# Greasy Ridge, Charged Rim: A Minibinder on a Bacterial Pterin Kinase

The target is 2-amino-4-hydroxy-6-hydroxymethyldihydropteridine diphosphokinase from Actinomycetota, an enzyme of folate biosynthesis; the chain shown may be one domain of it. Every structure and every binding outcome below is computed, and none has been measured.

Target sequence: MKAIVALGSNLGDRFDYLQKALTEINEISDTEVLDISSVYETLPVGGPEQGNYLNAVISVKTDFSAEEFLLKLLLIELNLGRERTTNWGPRTIDLDLIWFDNQKIDSENLTLPHPRAHERCFVIKPWSEIDTEATLNGKKIKDLLQDLDCSGINLFPSKLVKV

The site poses a mixed chemical problem. Target helices present a greasy ridge that includes Leu71, Leu74, Leu75 and Leu78. Around it lie charged groups: acidic Glu24, Glu27, Glu67 and Glu68, basic Lys72 and Arg82, and strand residues such as Asp94 and Asp96. A binder must cover the leucines while giving the charges suitable partners.

Starting binder sequence: SEEVREAVETIAELVEEVRRLMRLAKELRREGGEEARRLAREAEEQIDRLVREILEIGKKYGIPLKEFMGETKPEIFGEKYRRFLER

In silico complex, binder last:
Amino acid sequence: MKAIVALGSNLGDRFDYLQKALTEINEISDTEVLDISSVYETLPVGGPEQGNYLNAVISVKTDFSAEEFLLKLLLIELNLGRERTTNWGPRTIDLDLIWFDNQKIDSENLTLPHPRAHERCFVIKPWSEIDTEATLNGKKIKDLLQDLDCSGINLFPSKLVKV
Amino acid sequence: SEEVREAVETIAELVEEVRRLMRLAKELRREGGEEARRLAREAEEQIDRLVREILEIGKKYGIPLKEFMGETKPEIFGEKYRRFLER
Repeated sequence: MKAIVALGSNLGDRFDYLQKALTEINEISDTEVLDISSVYETLPVGGPEQGNYLNAVISVKTDFSAEEFLLKLLLIELNLGRERTTNWGPRTIDLDLIWFDNQKIDSENLTLPHPRAHERCFVIKPWSEIDTEATLNGKKIKDLLQDLDCSGINLFPSKLVKV
Repeated sequence: SEEVREAVETIAELVEEVRRLMRLAKELRREGGEEARRLAREAEEQIDRLVREILEIGKKYGIPLKEFMGETKPEIFGEKYRRFLER
């Protein structure tokens, strides 16, 4: 089964957290990272004092169900955010399951496709890089991208690698 | 209810066991060698069984796993759960 996962970090060494998360995802049993987007930096709207996100999108092949895979992503988030000693820390990585094998799911813990992905340039723009024929709720990703305001999103020079 | 409280506590224990197994599997794969890879696979298979158990318990009792899995200290976990019930 194929999954689309969005990665985000706005705290600490943001690129390092994206790379660690990608590596952890690729190490999930019966799972392989397929395509990896460019990394984008999202500038804050209205001010320079807010933290900027780094964002990327990946495609993943997995034998797990959507709910099993979601839980594995949540555990990765927990472990990367909890590697700080002594204290509960804020989370340093966000992993969002965007799309899973064209399934529609609406449960307590999972709504697929992700209900807000279609309005998020930091998801749609990197997703369009890795799958030109992708559709979301019957619309092509490239068409969704044309209608989005991506002026606050810039290419980040470092690239994620499958390790 | 008492059943829901017990289910939340069980989920917290299972999450901590999964985290221990994830660390163990990672360490074993870094060591390398045939025996370490075999033990890592066993740990990963146990992780998968526990993940399914967590999902089943959460579904049975309507527990919002995403809101609760980020918290592993029992006193704080219990407080988040009490506030959830009061909503």

This 87-residue minibinder is a bundle of helices. In its modelled pose, Val18 and Met22 on helix 1, Val51, Ile54 and Leu55 on helix 2, and Met69 on helix 3 lie against the target's leucines. Lys26, Asp48, Arg52 and Lys66 form salt bridges around them.

## Glu44→Arg and Met69→Tyr

Glu44, on helix 2 of the binder, makes only marginal contact with the target's Ser29. Met69, on helix 3, lies against target Leu71, Leu74 and Leu75. Once both replacements are made, the mutant is predicted to grip the target about as tightly as the starting design does, so the starting design remains the reference. Arg44 now forms a salt bridge with target Glu27 and a hydrogen bond to its backbone, while Tyr69 keeps only Leu74. The gain in charge pairing may offset the lost greasy contact.

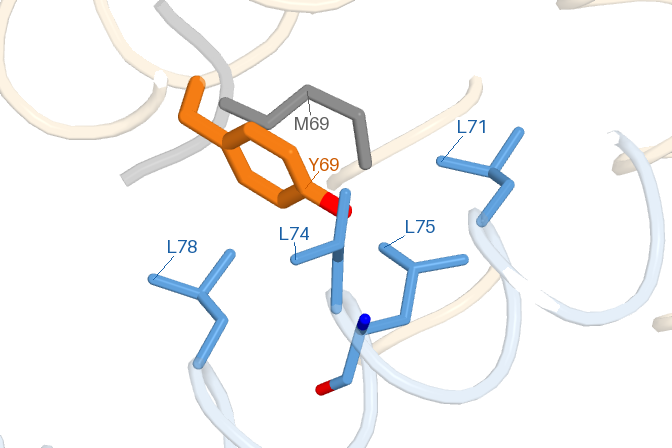
Met69→Tyr in close-up, with the old side chain gray, the new one orange and target residues Leu71, Leu74, Leu75 and Leu78 blue. Throughout, dashed lines are the polar contacts of just the one model drawn; a bond that most other predictions lack is treated as absent in the text.

## Leu55→Pro and Lys66→Ala

Leu55, on helix 2, nestles against the target's Glu67, Glu68 and Leu71. Lys66, on helix 3, covers target Leu74 and pairs with Asp96. Applied to this binder, the two replacements are predicted to be strongly detrimental to binding the target, and the starting design stays the reference. Pro55 retains only Leu71, and Ala66 has no steady contact. The likely reason is the loss of greasy surface and of a charge pair together; this mutant cannot separate them.

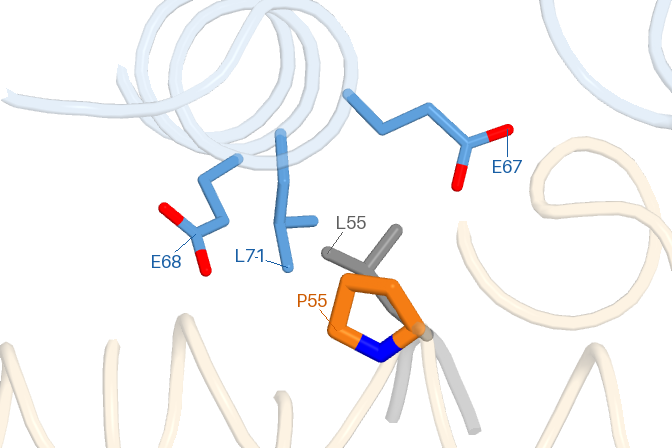
Leu55→Pro in close-up, with target residues Glu67, Glu68 and Leu71.

## Val15→Tyr, Leu65→Met and Lys66→Ile

Val15, on helix 1, only grazes target Leu75 and Leu78. Leu65, on helix 3, rests on target Asn109 and hydrogen-bonds to it through its own backbone. Lys66 again covers Leu74 and pairs with Asp96. In silico, this trio should lower affinity for the target by a wide margin, and the starting design is kept. The model does not place the new side chains reliably, so the contacts cannot explain the result.

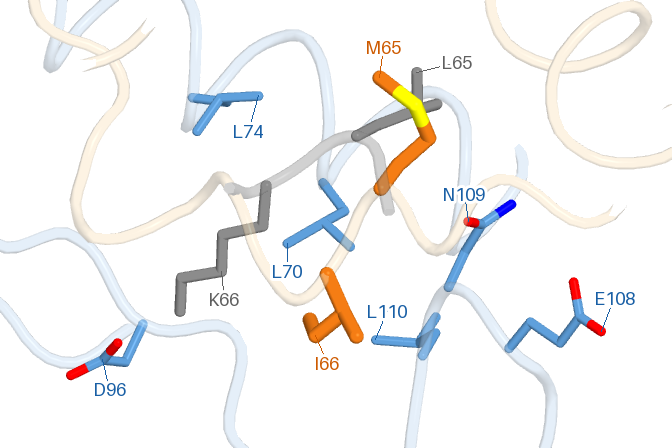
Leu65→Met and Lys66→Ile in close-up, with target residues Leu70, Leu74, Asp96, Glu108, Asn109 and Leu110.

## Arg19→Leu and Thr72→Ser

Arg19, on helix 1, packs against the target's Leu78 and Arg82 and hydrogen-bonds to Asn79, but its positive charge sits close to that of Arg82. Thr72, on helix 3, has only slight contact with Leu78 and Arg82. Once these replacements are made, the mutant is predicted to grip the target more tightly than the starting design does, and it becomes the best design so far. Leu19 packs on Leu78 and Asn79; Ser72 still only brushes Leu78. Removing a like-charge clash is a plausible reason, though the edits were made together.

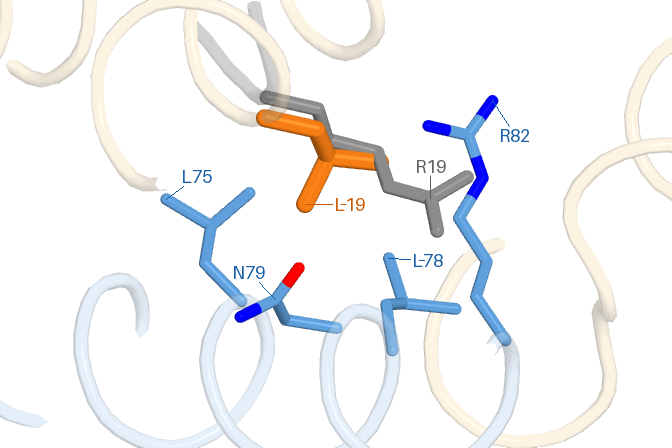
Arg19→Leu in close-up, with target residues Leu75, Leu78, Asn79 and Arg82.

## Leu55→Gly and Glu75→Val

Leu55 still lies against target Glu67, Glu68 and Leu71. Glu75, on helix 4, has no steady contact with the target. Applied to the best design so far, this pair is predicted to be severely detrimental to binding the target, and neither replacement is carried forward. Gly55 scarcely reaches Leu71, and Val75 touches nothing steadily. Losing the leucine side chain is therefore the likelier cause, since glycine has none to fill the space.

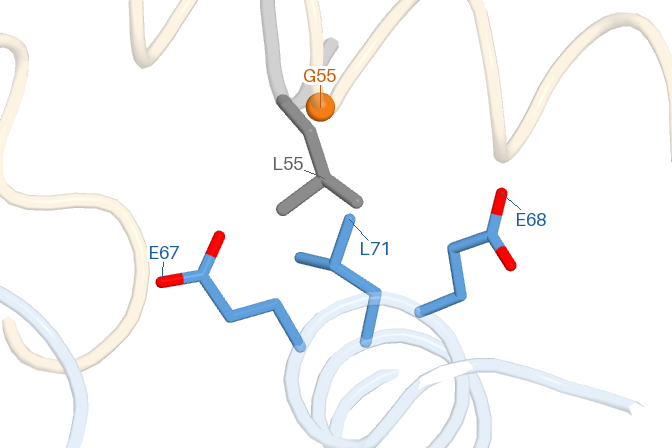
Leu55→Gly in close-up, with target residues Glu67, Glu68 and Leu71.

## Glu44→Asp, Asp48→Asn and Lys66→Phe

On helix 2, Glu44 now packs on target Ser29, while Asp48 hydrogen-bonds to Ser29, packs on Phe64 and pairs with Lys72. On helix 3, Lys66 covers Leu74 and hydrogen-bonds to Asn109 through its backbone. In silico, the three replacements should raise affinity for the target, and all are carried forward. Asp44 keeps Ser29. Asn48 keeps Phe64 and hydrogen-bonds to both Ser29 and Lys72. Phe66 spreads over target Glu67, Leu70, Leu71 and Asn109. The broad aromatic surface probably suits this greasy patch, but no mutant isolates its share.

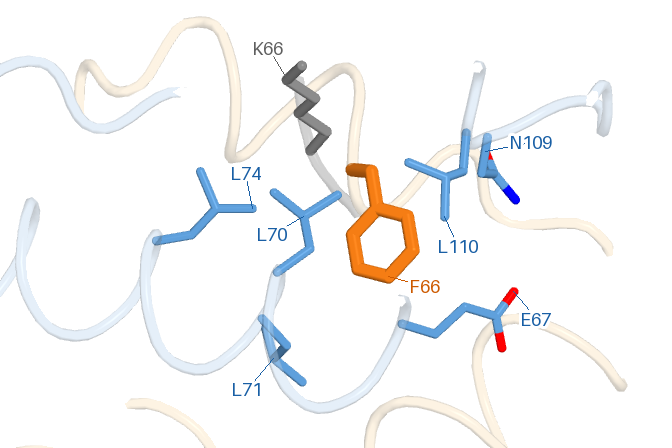
Lys66→Phe in close-up, with target residues Glu67, Leu70, Leu71, Leu74, Asn109 and Leu110.

## Met22→Tyr and Arg29→Asn

Both residues sit on helix 1. Met22 packs on target Leu75 and Ile76; Arg29 packs on Glu27 and forms a salt bridge with it. Once the pair is replaced, the mutant is predicted to grip the target far more loosely than the best design so far, which is retained. Tyr22 turns to Glu24 and Asn79, with a hydrogen bond to Glu24, and Asn29 loses steady contact. Neutral asparagine cannot replace arginine's charge pairing, which may contribute alongside the lost greasy contact.

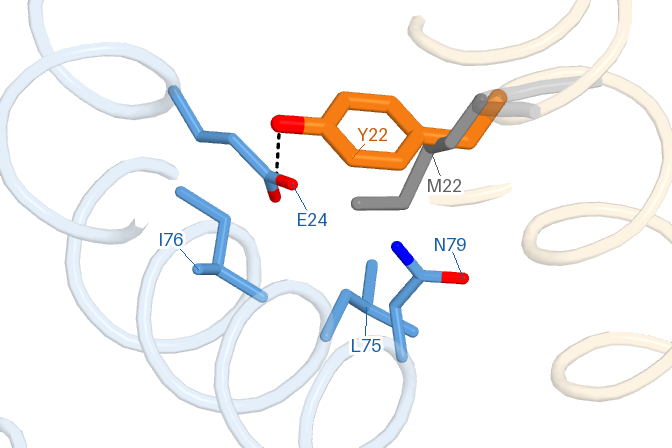
Met22→Tyr in close-up, with target residues Glu24, Leu75, Ile76 and Asn79.

## Leu19→Ala and Asp44→Glu

Leu19, on helix 1, packs on target Leu75 and Asn79, and Asp44, on helix 2, on Ser29. Applied to the best design so far, these replacements are predicted to be neutral for binding the target, so that design stands. Ala19 keeps only a hydrogen bond from its backbone to Asn79, and Glu44 merely skims Glu27 and Ser29. Elsewhere, binder Phe66 gives up Leu70, Leu71 and Asn109 while Leu65 gains Leu71 and Asn109. These exchanges may roughly balance.

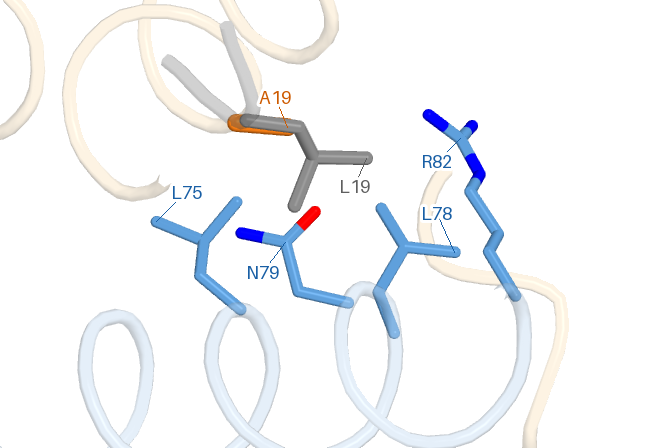
Leu19→Ala in close-up, with target residues Leu75, Leu78, Asn79 and Arg82.

## Val15→Ile, Lys26→Met and Pro74→Trp

On helix 1, Val15 packs on the target's Trp88 and Lys26 forms a salt bridge with Glu24. Pro74, on helix 4, lies only at the margin of Leu78 and Trp88. In silico, this trio should not alter affinity for the target appreciably, and the best design so far is unchanged. Ile15 shifts to faint contact with Leu75 and Leu78, Met26 packs on Glu24 without a charge pair, and Trp74 covers target Arg84, Gly89 and Pro90. The large aromatic surface may compensate for the missing charge.

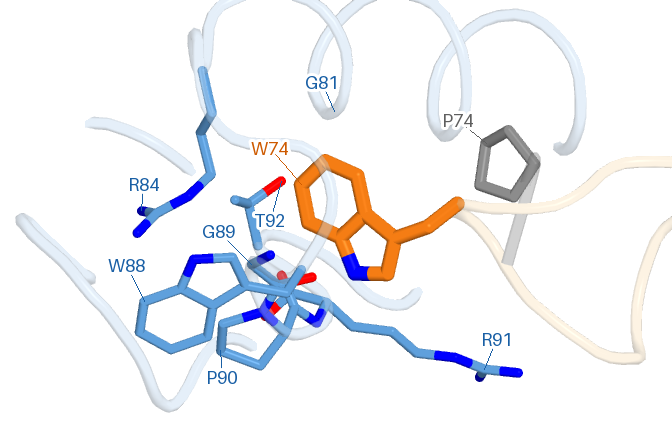
Pro74→Trp in close-up, with target residues Gly81, Arg84, Trp88, Gly89, Pro90, Arg91 and Thr92.

## Glu71→Arg and Ser72→Thr

On helix 3, Glu71 makes slight contact with target Arg91, and Ser72 has no steady contact. Once both are replaced, the mutant is predicted to grip the target about as tightly as the best design so far, which is kept. Arg71 finds an oppositely charged partner in target Asp96, Thr72 just reaches Arg91, and binder Arg52 regains its salt bridge with Glu68. The contacts do not show why these additions bring no predicted gain.

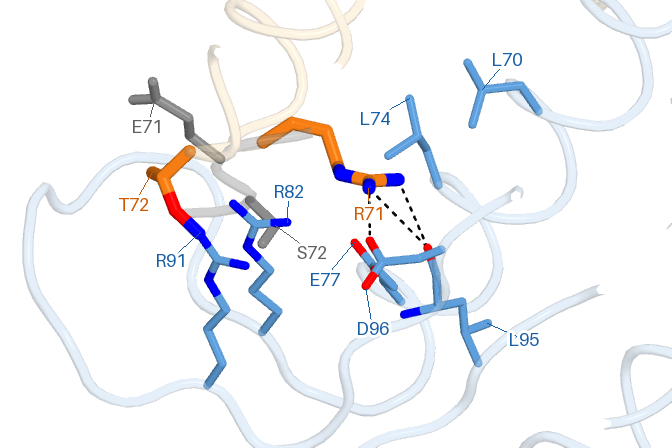
Glu71→Arg and Ser72→Thr in close-up, with target residues Leu70, Leu74, Glu77, Arg82, Arg91, Leu95 and Asp96.

## Asp44→Glu, Asn48→Leu and Met69→Leu

On helix 2, Asp44 packs on target Ser29, and Asn48 hydrogen-bonds to Ser29 and Lys72 while packing on Phe64. On helix 3, Met69 covers Leu71, Leu74 and Leu75. Applied to the best design so far, this set is predicted to be highly detrimental to binding the target, and none of it is kept. Glu44 has only loose contacts, Leu48 keeps Phe64 alone, and Leu69 has faint contact with Leu71 and Leu74. Leucine's side chain cannot hydrogen-bond, a likely part of the loss.

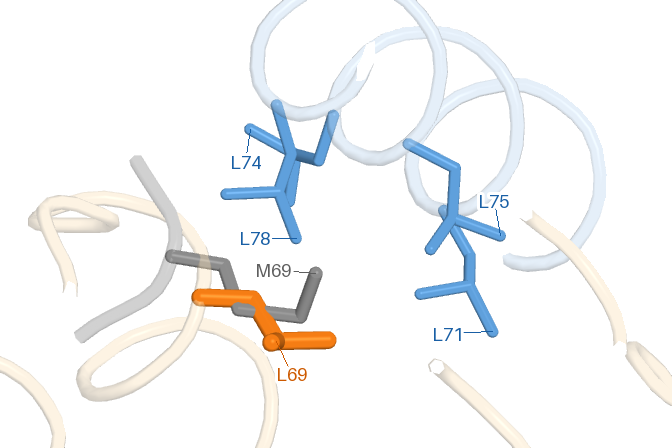
Met69→Leu in close-up, with target residues Leu71, Leu74, Leu75 and Leu78.

## Glu34→Pro and Lys73→Tyr

Neither Glu34, on helix 2, nor Lys73, in a loop, has steady contact with the target. In silico, replacing both should raise affinity for the target, and the mutant becomes the best design so far. Tyr73 packs on target Leu78, whereas Pro34 still touches nothing steadily. An aromatic ring on a leucine is a plausible source of the gain, although the pose also shifts and Pro34 cannot be ruled out.

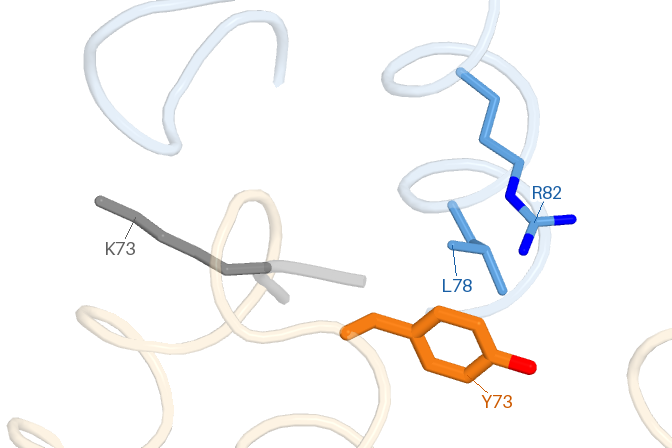
Lys73→Tyr in close-up, with the old binder laid onto the new pose and target residues Leu78 and Arg82.

## Arg52→Lys and Ile76→Val

Arg52, on helix 2, lightly touches target Glu68. Ile76, on helix 4, packs on Leu78 and Gly81. Once these replacements are made, the mutant is predicted to grip the target about as tightly as the best design so far, which remains in place. Lys52 packs on Glu68, and Val76 keeps its predecessor's contacts. Both exchanges preserve the side chain's character, which may explain the tolerance, even though binder Lys80 loses Leu74 and Asp94.

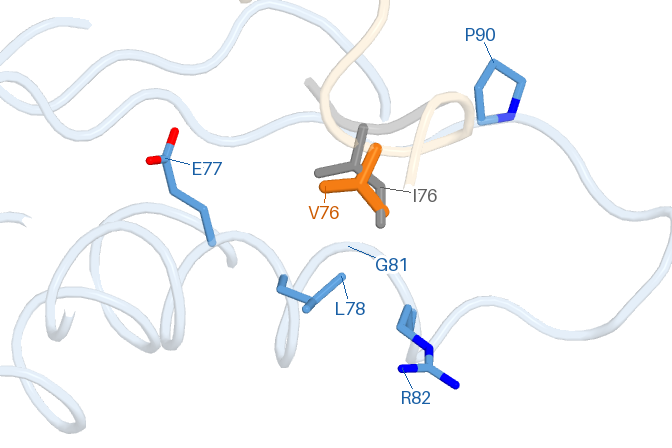
Ile76→Val in close-up, with target residues Glu77, Leu78, Gly81, Arg82 and Pro90.

## Pro64→Arg, Met69→Asp and Phe84→Val

Pro64, in a loop, packs on target Glu108; Met69, on helix 3, on Leu74; and Phe84, on helix 4, on Glu108 and Asn109. Applied to the best design so far, the trio is predicted to be detrimental to binding the target, and it is set aside. Arg64 only brushes Asn109, Asp69 forms a salt bridge with target Arg116, and Val84 loses steady contact. The new charge pair apparently does not repay the greasy contact given up, but the shares of the three remain unknown.

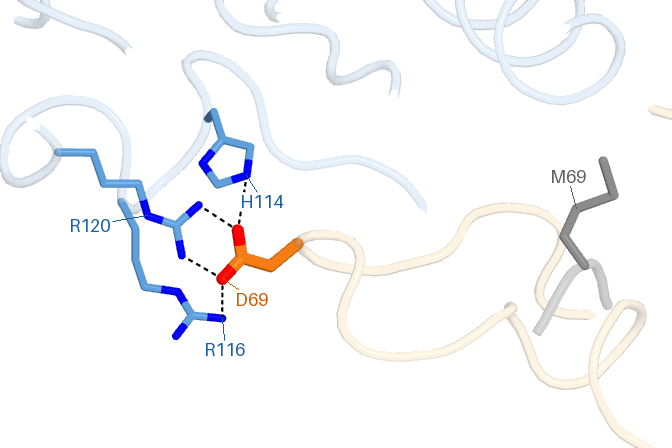
Met69→Asp in close-up, with the old binder laid onto the new pose and target residues His114, Arg116 and Arg120.

## Glu16→Pro and Glu75→Met

Glu16, on helix 1, forms a salt bridge with target Arg82. Glu75, on helix 4, barely meets Gly89. In silico, the two replacements should lower affinity for the target, and the best design so far is left intact. Pro16 has no steady contact, and Met75 only grazes Trp88. Proline carries no charge to pair with Arg82, a probable contributor.

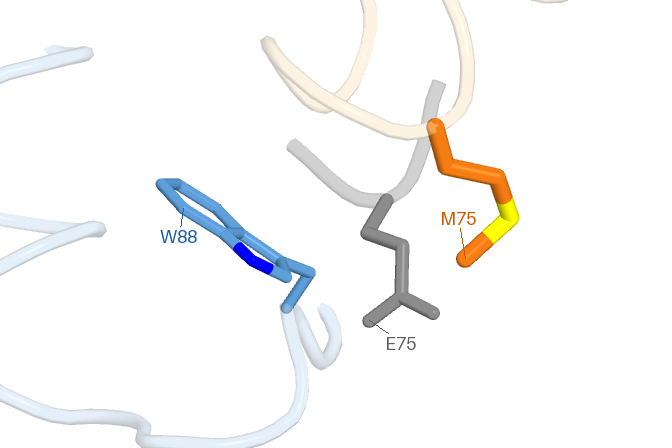
Glu75→Met in close-up, with the old binder laid onto the new pose and target residue Trp88.

## The final design

The overall best is the design carrying Arg19→Leu, Glu34→Pro, Glu44→Asp, Asp48→Asn, Lys66→Phe, Thr72→Ser and Lys73→Tyr. It is predicted to bind far better than the starting design.

Final binder sequence: SEEVREAVETIAELVEEVLRLMRLAKELRREGGPEARRLAREADEQINRLVREILEIGKKYGIPLFEFMGESYPEIFGEKYRRFLER

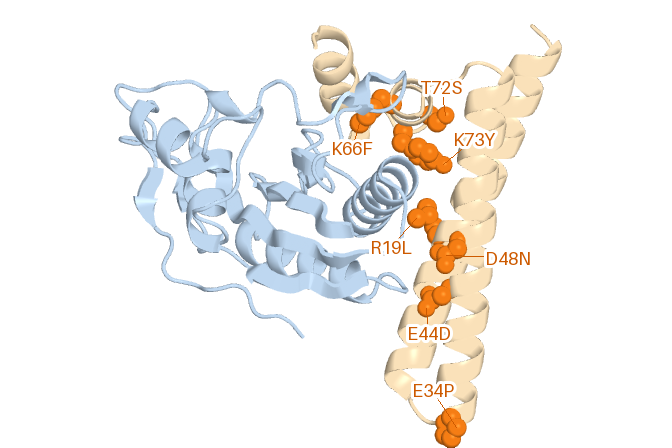
The whole final complex, target pale blue and binder pale orange, with the side chains that differ from the start as orange spheres.

## What this target wants from a binder

The predictions favor a greasy core with matched charges at its edge. The clearest position is 55: leucine fills the space by target Leu71, and both mutants that lose it, to proline or glycine, fare far worse. At 66, phenylalanine arrives with a gain, whereas alanine and isoleucine appear in much weaker mutants, always alongside other edits. Tyrosine at 73 looks useful against Leu78. At 19, an uncharged side chain seems preferable to arginine near Arg82; alanine there costs nothing visible.

Position 48 appears to want a polar side chain that reaches Ser29 and Lys72. Methionine at 22, arginine at 29 and glutamate at 16 are best kept, though their replacements were never tested alone. Position 69 accepts tyrosine in one mutant, while leucine and aspartate occur in weaker ones. Phenylalanine at 84 also merits caution.

Lys80, Arg83 and Arg87 face target acids, including Asp94 and Asp106, but no replacement tests them. What to avoid, on these predictions, is emptying the leucine-facing core, placing positive charge beside Arg82, or counting on a new salt bridge to pay for lost greasy contact.